The starting design was a 122-residue nanobody (VHH) against bacterial shikimate kinase. All structures and binding outcomes here were computed rather than measured.

Target sequence: MSRVLITGMSGTGKSTALEKLGERGYRVVDTDSEKWSHWVFLPDGSTDWVWREEAIIKLLTEHQQGTLFVAGCKSNQGKFYNLFDHVVLLSAPASVILPRIASRENNTYGKSPEERDCILRNLAEIEPLLRVTATTEIDASAPIDEVVRQLENLAKHYRRVY

Starting design: QVQLQESGGGLVQPGGSLRLSCAASGFTFSFYPMSWVRQAPGEGREWVSAIMSEDGKKYYADSVKGRFTIARDNVKNTLYLLMDSLKSDDTAVYYCARPIYREGGFRSFLIWGQGTQVTVSS

Backbone model:
Amino acid sequence: MSRVLITGMSGTGKSTALEKLGERGYRVVDTDSEKWSHWVFLPDGSTDWVWREEAIIKLLTEHQQGTLFVAGCKSNQGKFYNLFDHVVLLSAPASVILPRIASRENNTYGKSPEERDCILRNLAEIEPLLRVTATTEIDASAPIDEVVRQLENLAKHYRRVY
Amino acid sequence: QVQLQESGGGLVQPGGSLRLSCAASGFTFSFYPMSWVRQAPGEGREWVSAIMSEDGKKYYADSVKGRFTIARDNVKNTLYLLMDSLKSDDTAVYYCARPIYREGGFRSFLIWGQGTQVTVSS
């Protein structure tokens, strides 16, 4: 029994890796949906798209058998790291991420100047924070099947959370 | 493509009322929280009000509490700001705004409309 968080910046292939793992018969949960995430209002007038904390706690504590892969990158996720056996950072440099985002079909995300600035800022400011707290880092510039293989191998090995 | 088009501004006397509208297109309106932001001449932008998508909860800056009401119509894809008891300090360009969605990250940046002028003058 293993619980694996797959995290990382937009354009690192979290959803694609998760889809491939699902095709291989693993239990997979993509948290970037209204079932698992919601908008919250912050005191400074801004908003953020974060995990529904009760839903995530229930998911992780009720998982009984096999491997669970959870994909997401939300500002409140660190509260739950001790409920995962592995916290995996998928990382890639901007030179890899930006072309992937520009060529993919998503709702204008990454196509406007404002969205590109957001991507670059998050890569510079957030990825280092994720790196410090991850238990494992996987090079997401590698072919997707190699990333998936590394995730499978990791899930077979229990790790201490220290 | 995301489009936000504000309307309903105008000239009004102190104590008067206006209703602003923002027509939204090019995205799933009901998914996003929506906001009103204003900018007075020569000043930075000031957050005014927000309405959340899931539960419809409403938030107001202290300067407008009790005078302004935010609302949304998810069938018509329209955001509203009902402004009562207007003061000269409310004179500004009012913008409709939506957060930029991203699958990973912290604190959302806003996409803005073209704005509508509100002028409160005797």
């Amino acid at each position: 029994m293993s619980r694996v968080l797959i995290t990382g910046m937009s354009g690192t292939g979290k959803s694609t890796a998760l889809e491939k793992l699902g095709e291989r018969g693993y239990r997979v949960v993509d948290t970037d949906s209204e079932k698992w995430s919601h908008w919250v209002f912050l005191p400074d007038g801004s908003t953020d798209w974060v995990w529904r904390e009760e839903a995530i706690i229930k998911l992780l504590t009720e998982h009984q058998q096999g491997t669970l892969f959870v994909a997401g990158c939300k500002s409140n996720q660190g509260k739950f790291y001790n409920l995962f056996d592995h916290v995996v950072l998928l990382s890639a440099p901007a030179s890899v991420i930006l072309p992937r985002i520009a060529s993919r079909e998503n709702n204008t995300y990454g196509k406007s100047p404002e969205e590109r600035d957001c991507i670059l800022r998050n890569l510079a400011e957030i990825e280092p924070l994720l790196r410090v707290t991850a238990t494992t880092e996987i090079d997401a510039s590698a072919p997707i099947d190699e990333v998936v293989r590394q995730l499978e191998n990791l899930a077979k090995h229990y790790r201490r959370v220290y | 493509q995301v489009q936000l088009q504000e309307s309903g501004g105008g000239l009004v006397q102190p104590g008067g009322s206006l209703r602003l509208s923002c027509a939204a297109s090019g995205f799933t309106f009901s998914f996003y929280p929506m906001s009103w932001v204003r900018q007075a001449p020569g000043e930075g932008r000031e957050w005014v009000s927000a309405i959340m998508s899931e539960d419809g909860k409403k938030y107001y800056a202290d300067s407008v509490k009790g005078r302004f009401t935010i609302a949304r119509d998810n069938v018509k894809n329209t955001l509203y700001l009902l402004m009562d008891s207007l003061k000269s300090d409310d004179t500004a360009v009012y913008y409709c705004a939506r957060p930029i969605y991203r699958e990973g990250g912290f604190r959302s940046f806003l996409i803005w409309g073209q704005g509508t002028q509100v002028t409160v003058s005797s």

Residues are numbered sequentially along each chain, not by an antibody scheme.

Much of the nanobody sat on the target's strands. Binder F31, Y32 and P33 of CDR1, M52 of CDR2 and P99 of CDR3 gathered around target W39, while binder W47, A50, M52 and Y59 covered target F41. Nearby, binder E54 formed a salt bridge with target R52, and binder R107 formed one with target D44. CDR3 also reached across the target's loops to its helices, setting I100 against target E114 and E115, and F109 against target C118 and R121.

## Candidate 1: P33L/E103F/R107A

The P33L/E103F/R107A variant was compared with the starting design, and its predicted binding was far worse. Binder P33 had rested on target W39 and T47. Binder E103 had touched target S10 and paired with target R104, though close to the like charge of target D32. Binder R107 had bonded with target D44 and S46.

The variant could not be placed reliably. Lost salt bridges or crowding beside target W39 could have been responsible, but no single substitution could be blamed.

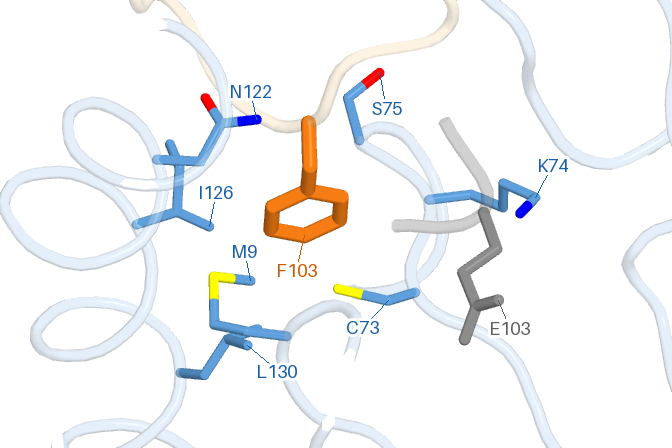
E103F laid onto the earlier design's pose near target M9, C73, K74 and I126, with the old side chain gray, the new one orange and target residues blue. The close-ups each come from a single predicted structure, whose polar contacts are dashed; the discussion ignores those that don't recur across predictions.

## Candidate 2: P99F

With P99F in CDR3, predicted affinity fell sharply relative to the starting design. The proline had lain against target W39, and no dependable pose emerged with phenylalanine. The larger ring may not have fitted, or the loop may have needed proline's backbone constraint.

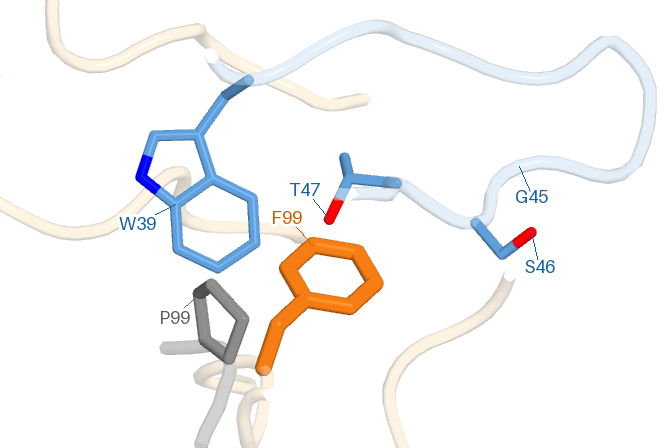
P99F with target W39, G45, S46 and T47.

## Candidate 3: I100E

The CDR3 substitution I100E weakened modelled binding, so the starting design stayed in place. Isoleucine had packed against target E114 and E115 on a helix. The variant's pose was uncertain, but putting a carboxylate beside these glutamates plausibly traded nonpolar packing for charge repulsion.

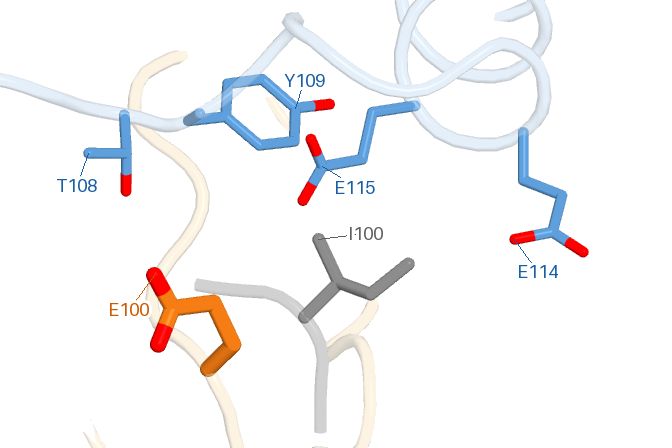
I100E with target T108, Y109, E114 and E115.

## Candidate 4: R107K

Set against the starting design, the CDR3 variant R107K was predicted to bind better. Arginine had made a salt bridge with target D44 and a hydrogen bond to target S46, and lysine kept only the salt bridge. A positive charge appeared sufficient in this setting, although the contacts did not explain the gain. R107K was carried forward.

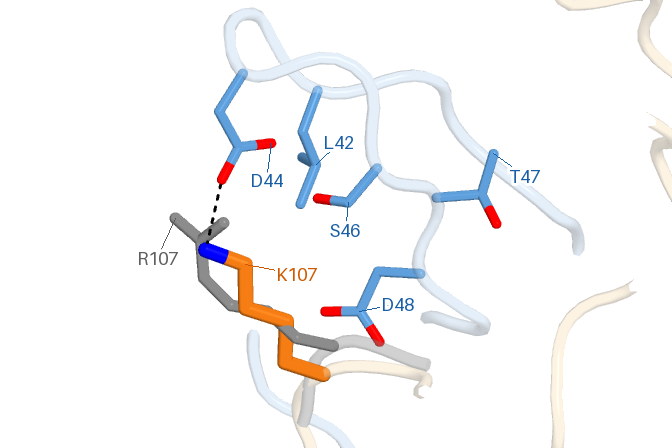
R107K with target L42, D44, S46, T47 and D48.

## Candidate 5: M52F

With M52F in CDR2, computed affinity dropped far below that of the best design so far. Methionine had fitted among target W39, V40, F41 and T47, whereas the variant had no trustworthy pose. Both side chains are hydrophobic, so shape was the likelier problem: a flexible chain can follow a strand surface where a rigid ring may clash.

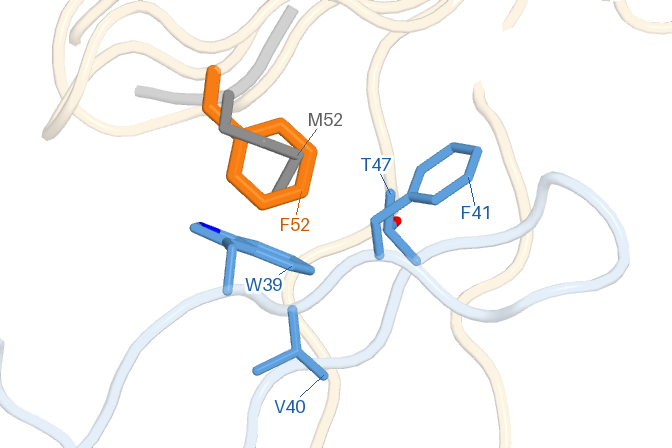
M52F with target W39, V40, F41 and T47.

## Candidate 6: F106N

F106N in CDR3 strengthened predicted binding. In the best design so far, phenylalanine had leaned on target S75 and I126, while asparagine only grazed target D48. Reduced contact did not account for the improvement, though a smaller, polar residue may have let the loop settle more comfortably. The design carried forward now held F106N/R107K.

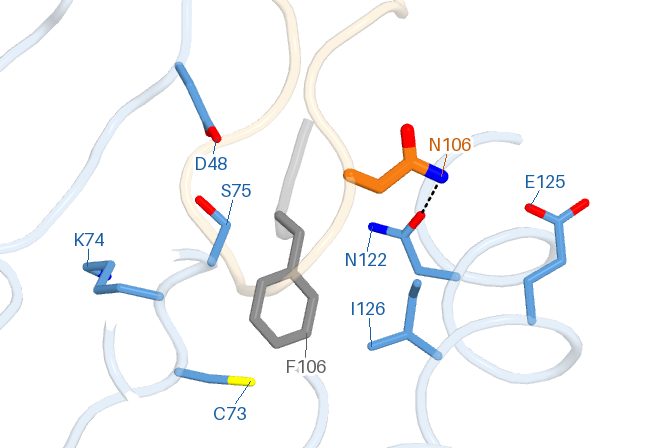
F106N with target D48, S75, N122 and I126.

## Candidate 7: G104Y

The CDR3 variant G104Y was compared with the best design so far, and its modelled binding was about equivalent. Glycine had shared a backbone-to-backbone hydrogen bond with target C73. Tyrosine instead spread over target C73, K74, S75, I126 and L130, with a backbone hydrogen bond to target N122. Binder Y101 and N106 also gained hydrogen bonds to target N107 and Y109, respectively.

However, binder F31 lost its packing against target E34, W39 and W49. Gains in CDR3 may have been offset in CDR1, and the candidate was not adopted.

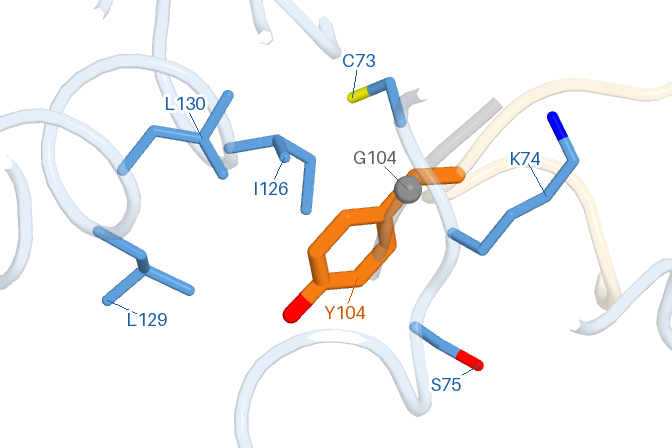
G104Y with target C73, K74, S75, I126 and L130.

## Candidate 8: F31K/G104Y/S108L

With F31K/G104Y/S108L, predicted affinity decreased relative to the best design so far. In CDR1, K31 kept the backbone hydrogen bond to target W39 but lacked the ring's packing on target E34, W39 and W49. In CDR3, Y104 retained the backbone bond to target C73 and covered the same patch as in candidate 7. Neither serine nor leucine at binder position 108 held a steady contact. This candidate alone could not assign the loss to any one substitution.

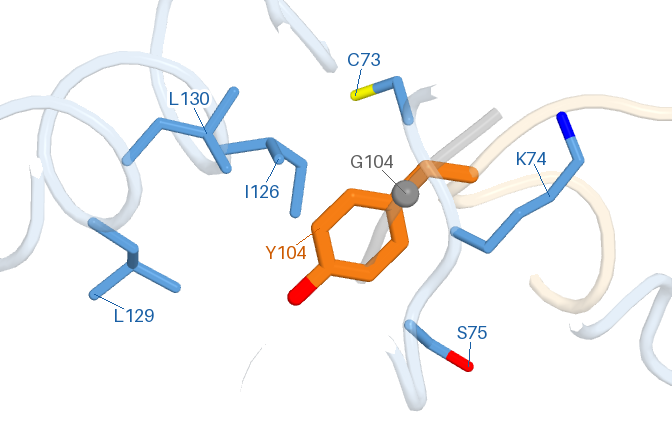
The G104Y substitution of this candidate, with target C73, K74, S75, I126 and L130.

## Candidate 9: Y101R

Y101R in CDR3 left computed binding about where it was. Tyrosine had only brushed the target, including W39, W49 and Y109. Arginine formed a salt bridge with target E34 and lay against target W39 and W49, and binder K107 gained packing on target S46.

Meanwhile, binder F31 lost its packing on those same tryptophans, and binder E103 lost a hydrogen bond to the backbone of target S10. Arginine seemed to exchange one set of contacts for another, and it was not kept.

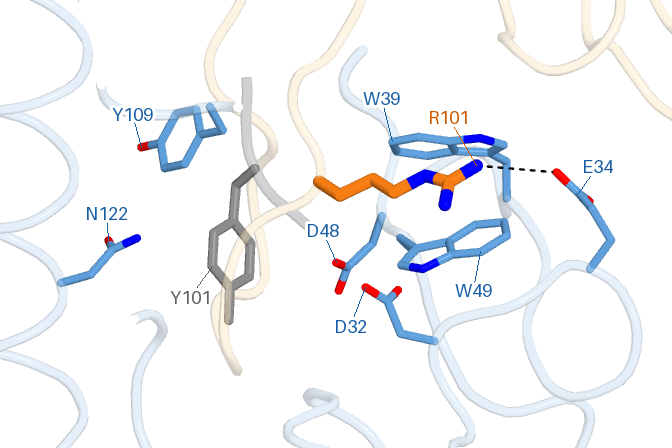
Y101R with target E34, W39, W49 and Y109.

## Candidate 10: S108L

Tested alone against the best design so far, S108L in CDR3 was predicted to bind worse. Serine had made no lasting contact, and leucine scarcely reached target R121. Packing was lost between binder I100 and target E115, and between binder F109 and target R121. The added bulk may have shifted the loop away from the helical surface, which could also have contributed to the result of candidate 8.

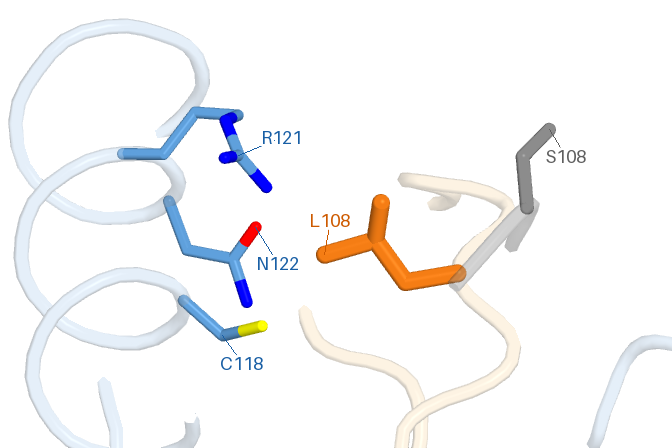
S108L with target C118, R121 and N122.

## Candidate 11: R102W

With R102W in CDR3, modelled affinity fell steeply relative to the best design so far. R102 had made a backbone hydrogen bond to target K74, whereas tryptophan packed against target Y109 and I119. Binder E103 now lay close to the like charge of target D32, and binder F109 lost contact with target R121. Accommodating the indole probably disturbed the loop more than its packing could repay.

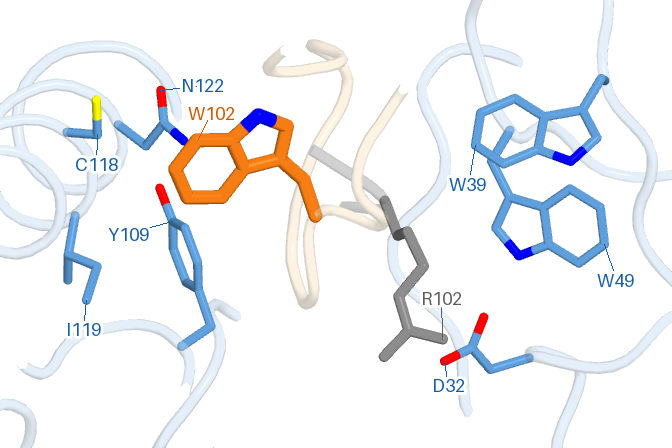
R102W with target D32, Y109, C118 and I119.

## Candidate 12: F31L/R102N/G105E

Together, F31L/R102N/G105E weakened predicted binding. In CDR1, leucine only skimmed target E34 and W39, losing phenylalanine's packing and backbone hydrogen bond. In CDR3, N102 rested on target Y109 in place of the backbone bond to target K74. Binder E105 packed against and hydrogen-bonded to target N122, where glycine had lightly touched target S75 and I126.

The individual effects could not be separated. As in the previous two candidates, however, the decline came with binder F109 parting from target R121.

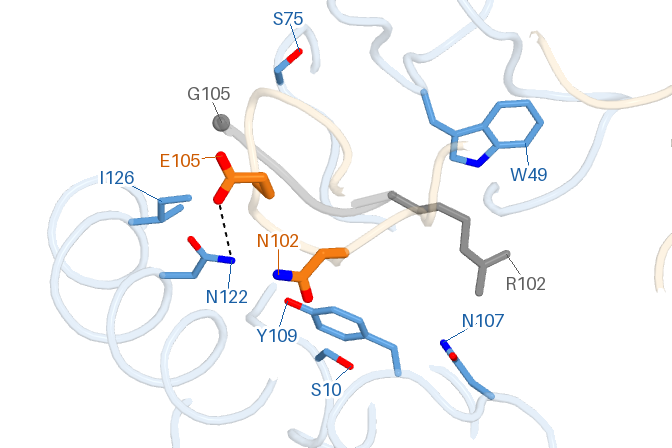
R102N and G105E with target S75, Y109, N122 and I126.

## Candidate 13: E54Y

The CDR2 variant E54Y was compared with the best design so far, and its computed binding was far worse. Glutamate's salt bridge with target R52 gave way to a hydrogen bond to target E34 and packing on target E34, H38 and W49. The charge pair was apparently worth much more than the broader aromatic contact.

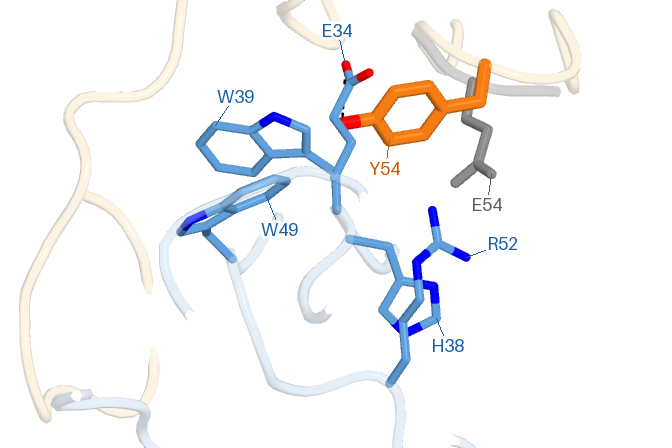
E54Y with target E34, H38, W49 and R52.

## Candidate 14: Y101G/G104Y/K107R

With Y101G/G104Y/K107R, all in CDR3, predicted affinity rose above that of the best design so far. Binder position 101 made only glancing contact before and after. Y104 traded glycine's backbone bond to target C73 for one to target N122, and covered target C73, K74, S75, I126 and L130. Binder K107 had by now been only loosely in contact, while the restored arginine paired with target D44, hydrogen-bonded to target S46 and packed against target L42 and D48. Binder E103 and N106 both gained contact with target Y109, and binder F31 again lost its packing.

Since G104Y alone had been neutral, the gain seemed to need at least one of its partners. Glycine may have given the loop room, or arginine may have suited the new arrangement. All three substitutions were carried forward.

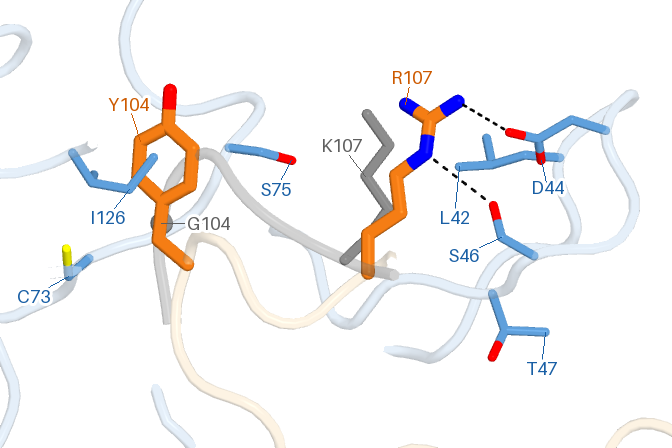
G104Y and K107R with target L42, D44, S46, C73, S75 and I126.

## Candidate 15: Y32V/P33I/G105L

Y32V/P33I/G105L greatly weakened modelled binding. In CDR1, Y32 and P33 had both pressed on target W39, with P33 also meeting target T47. In CDR3, G105 had just reached target N122 and I126. No reliable pose was obtained for the variant. Disruption around target W39 was a plausible cause, as in candidate 1, but binder P33 was never changed alone.

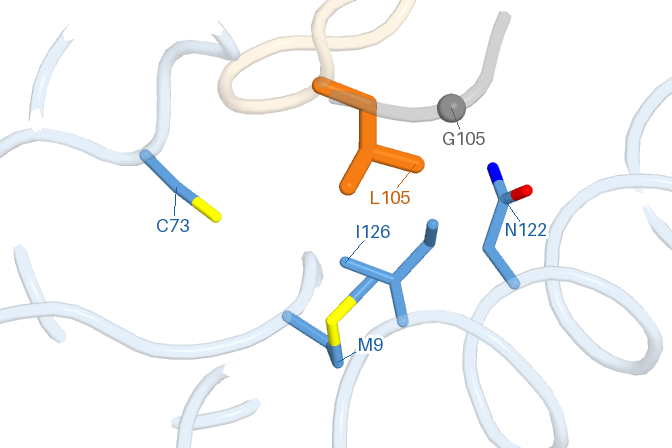
G105L laid onto the earlier design's pose, with target M9, C73, N122 and I126.

## Candidate 16: F31K

Against the best design so far, the CDR1 variant F31K was predicted to bind about equally well. Binder F31 had retained only its backbone hydrogen bond to target W39, so there was probably little ring packing left to lose. Lysine kept that bond and added a salt bridge with target E34, while binder E103 gained a hydrogen bond to target S10. These polar contacts may have done little more than repay the cost of shedding water. F31K was not kept.

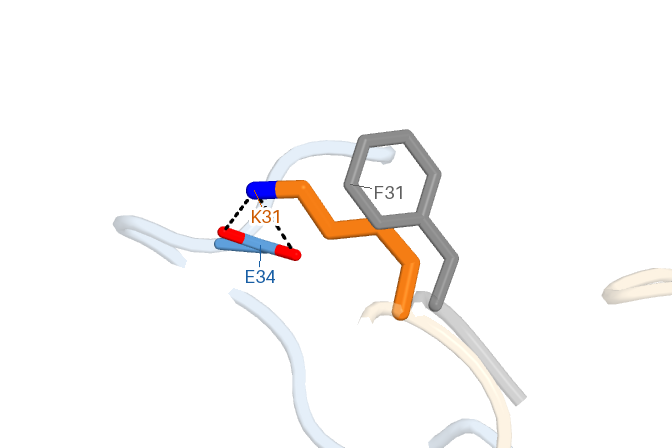
F31K with target E34.

## The final design

Candidate 14 was the best overall, with a confidently modelled interface and far better predicted binding than the start. It differed from the start by Y101G/G104Y/F106N, since position 107 had returned to arginine.

Final design: QVQLQESGGGLVQPGGSLRLSCAASGFTFSFYPMSWVRQAPGEGREWVSAIMSEDGKKYYADSVKGRFTIARDNVKNTLYLLMDSLKSDDTAVYYCARPIGREYGNRSFLIWGQGTQVTVSS

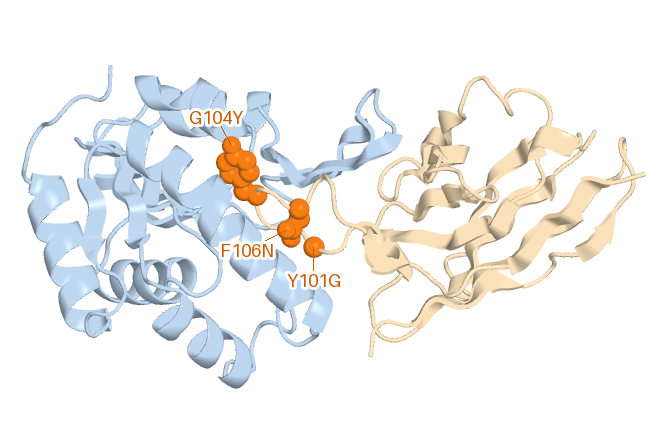
The whole final complex, with the target pale blue, the binder pale orange and the side chains that differ from the start as orange spheres.

## What the predictions favored

On the target's strands, the predictions favored a close fit around W39 and F41. The binder supplied it through compact prolines at 33 and 99, a flexible methionine at 52 and an aromatic Y32, supported by W47, A50 and Y59, which were never varied. They also favored an acidic side chain at binder 54 facing target R52, and a basic one at binder 107 near target D44. The choice of lysine or arginine there appeared to depend on the rest of CDR3.

Against the target's helices and loops, the preferred binder kept hydrophobic I100 and F109, a small S108, and R102, which finally lay against target W39 and W49. A small, polar N106 ended up hydrogen-bonded to target Y109 and N122. Binder Y104 covered the patch around target C73 and I126, but improved predicted binding only in the company of G101 and R107. In that setting, binder position 31 accepted either phenylalanine or lysine.

The predictions argued against aromatic replacements at binder 52, 54, 99 and 102, a negative charge at 100, and leucine at 108. New contacts were a poor guide on their own, because they often came at the expense of an existing salt bridge or of packing elsewhere in the interface.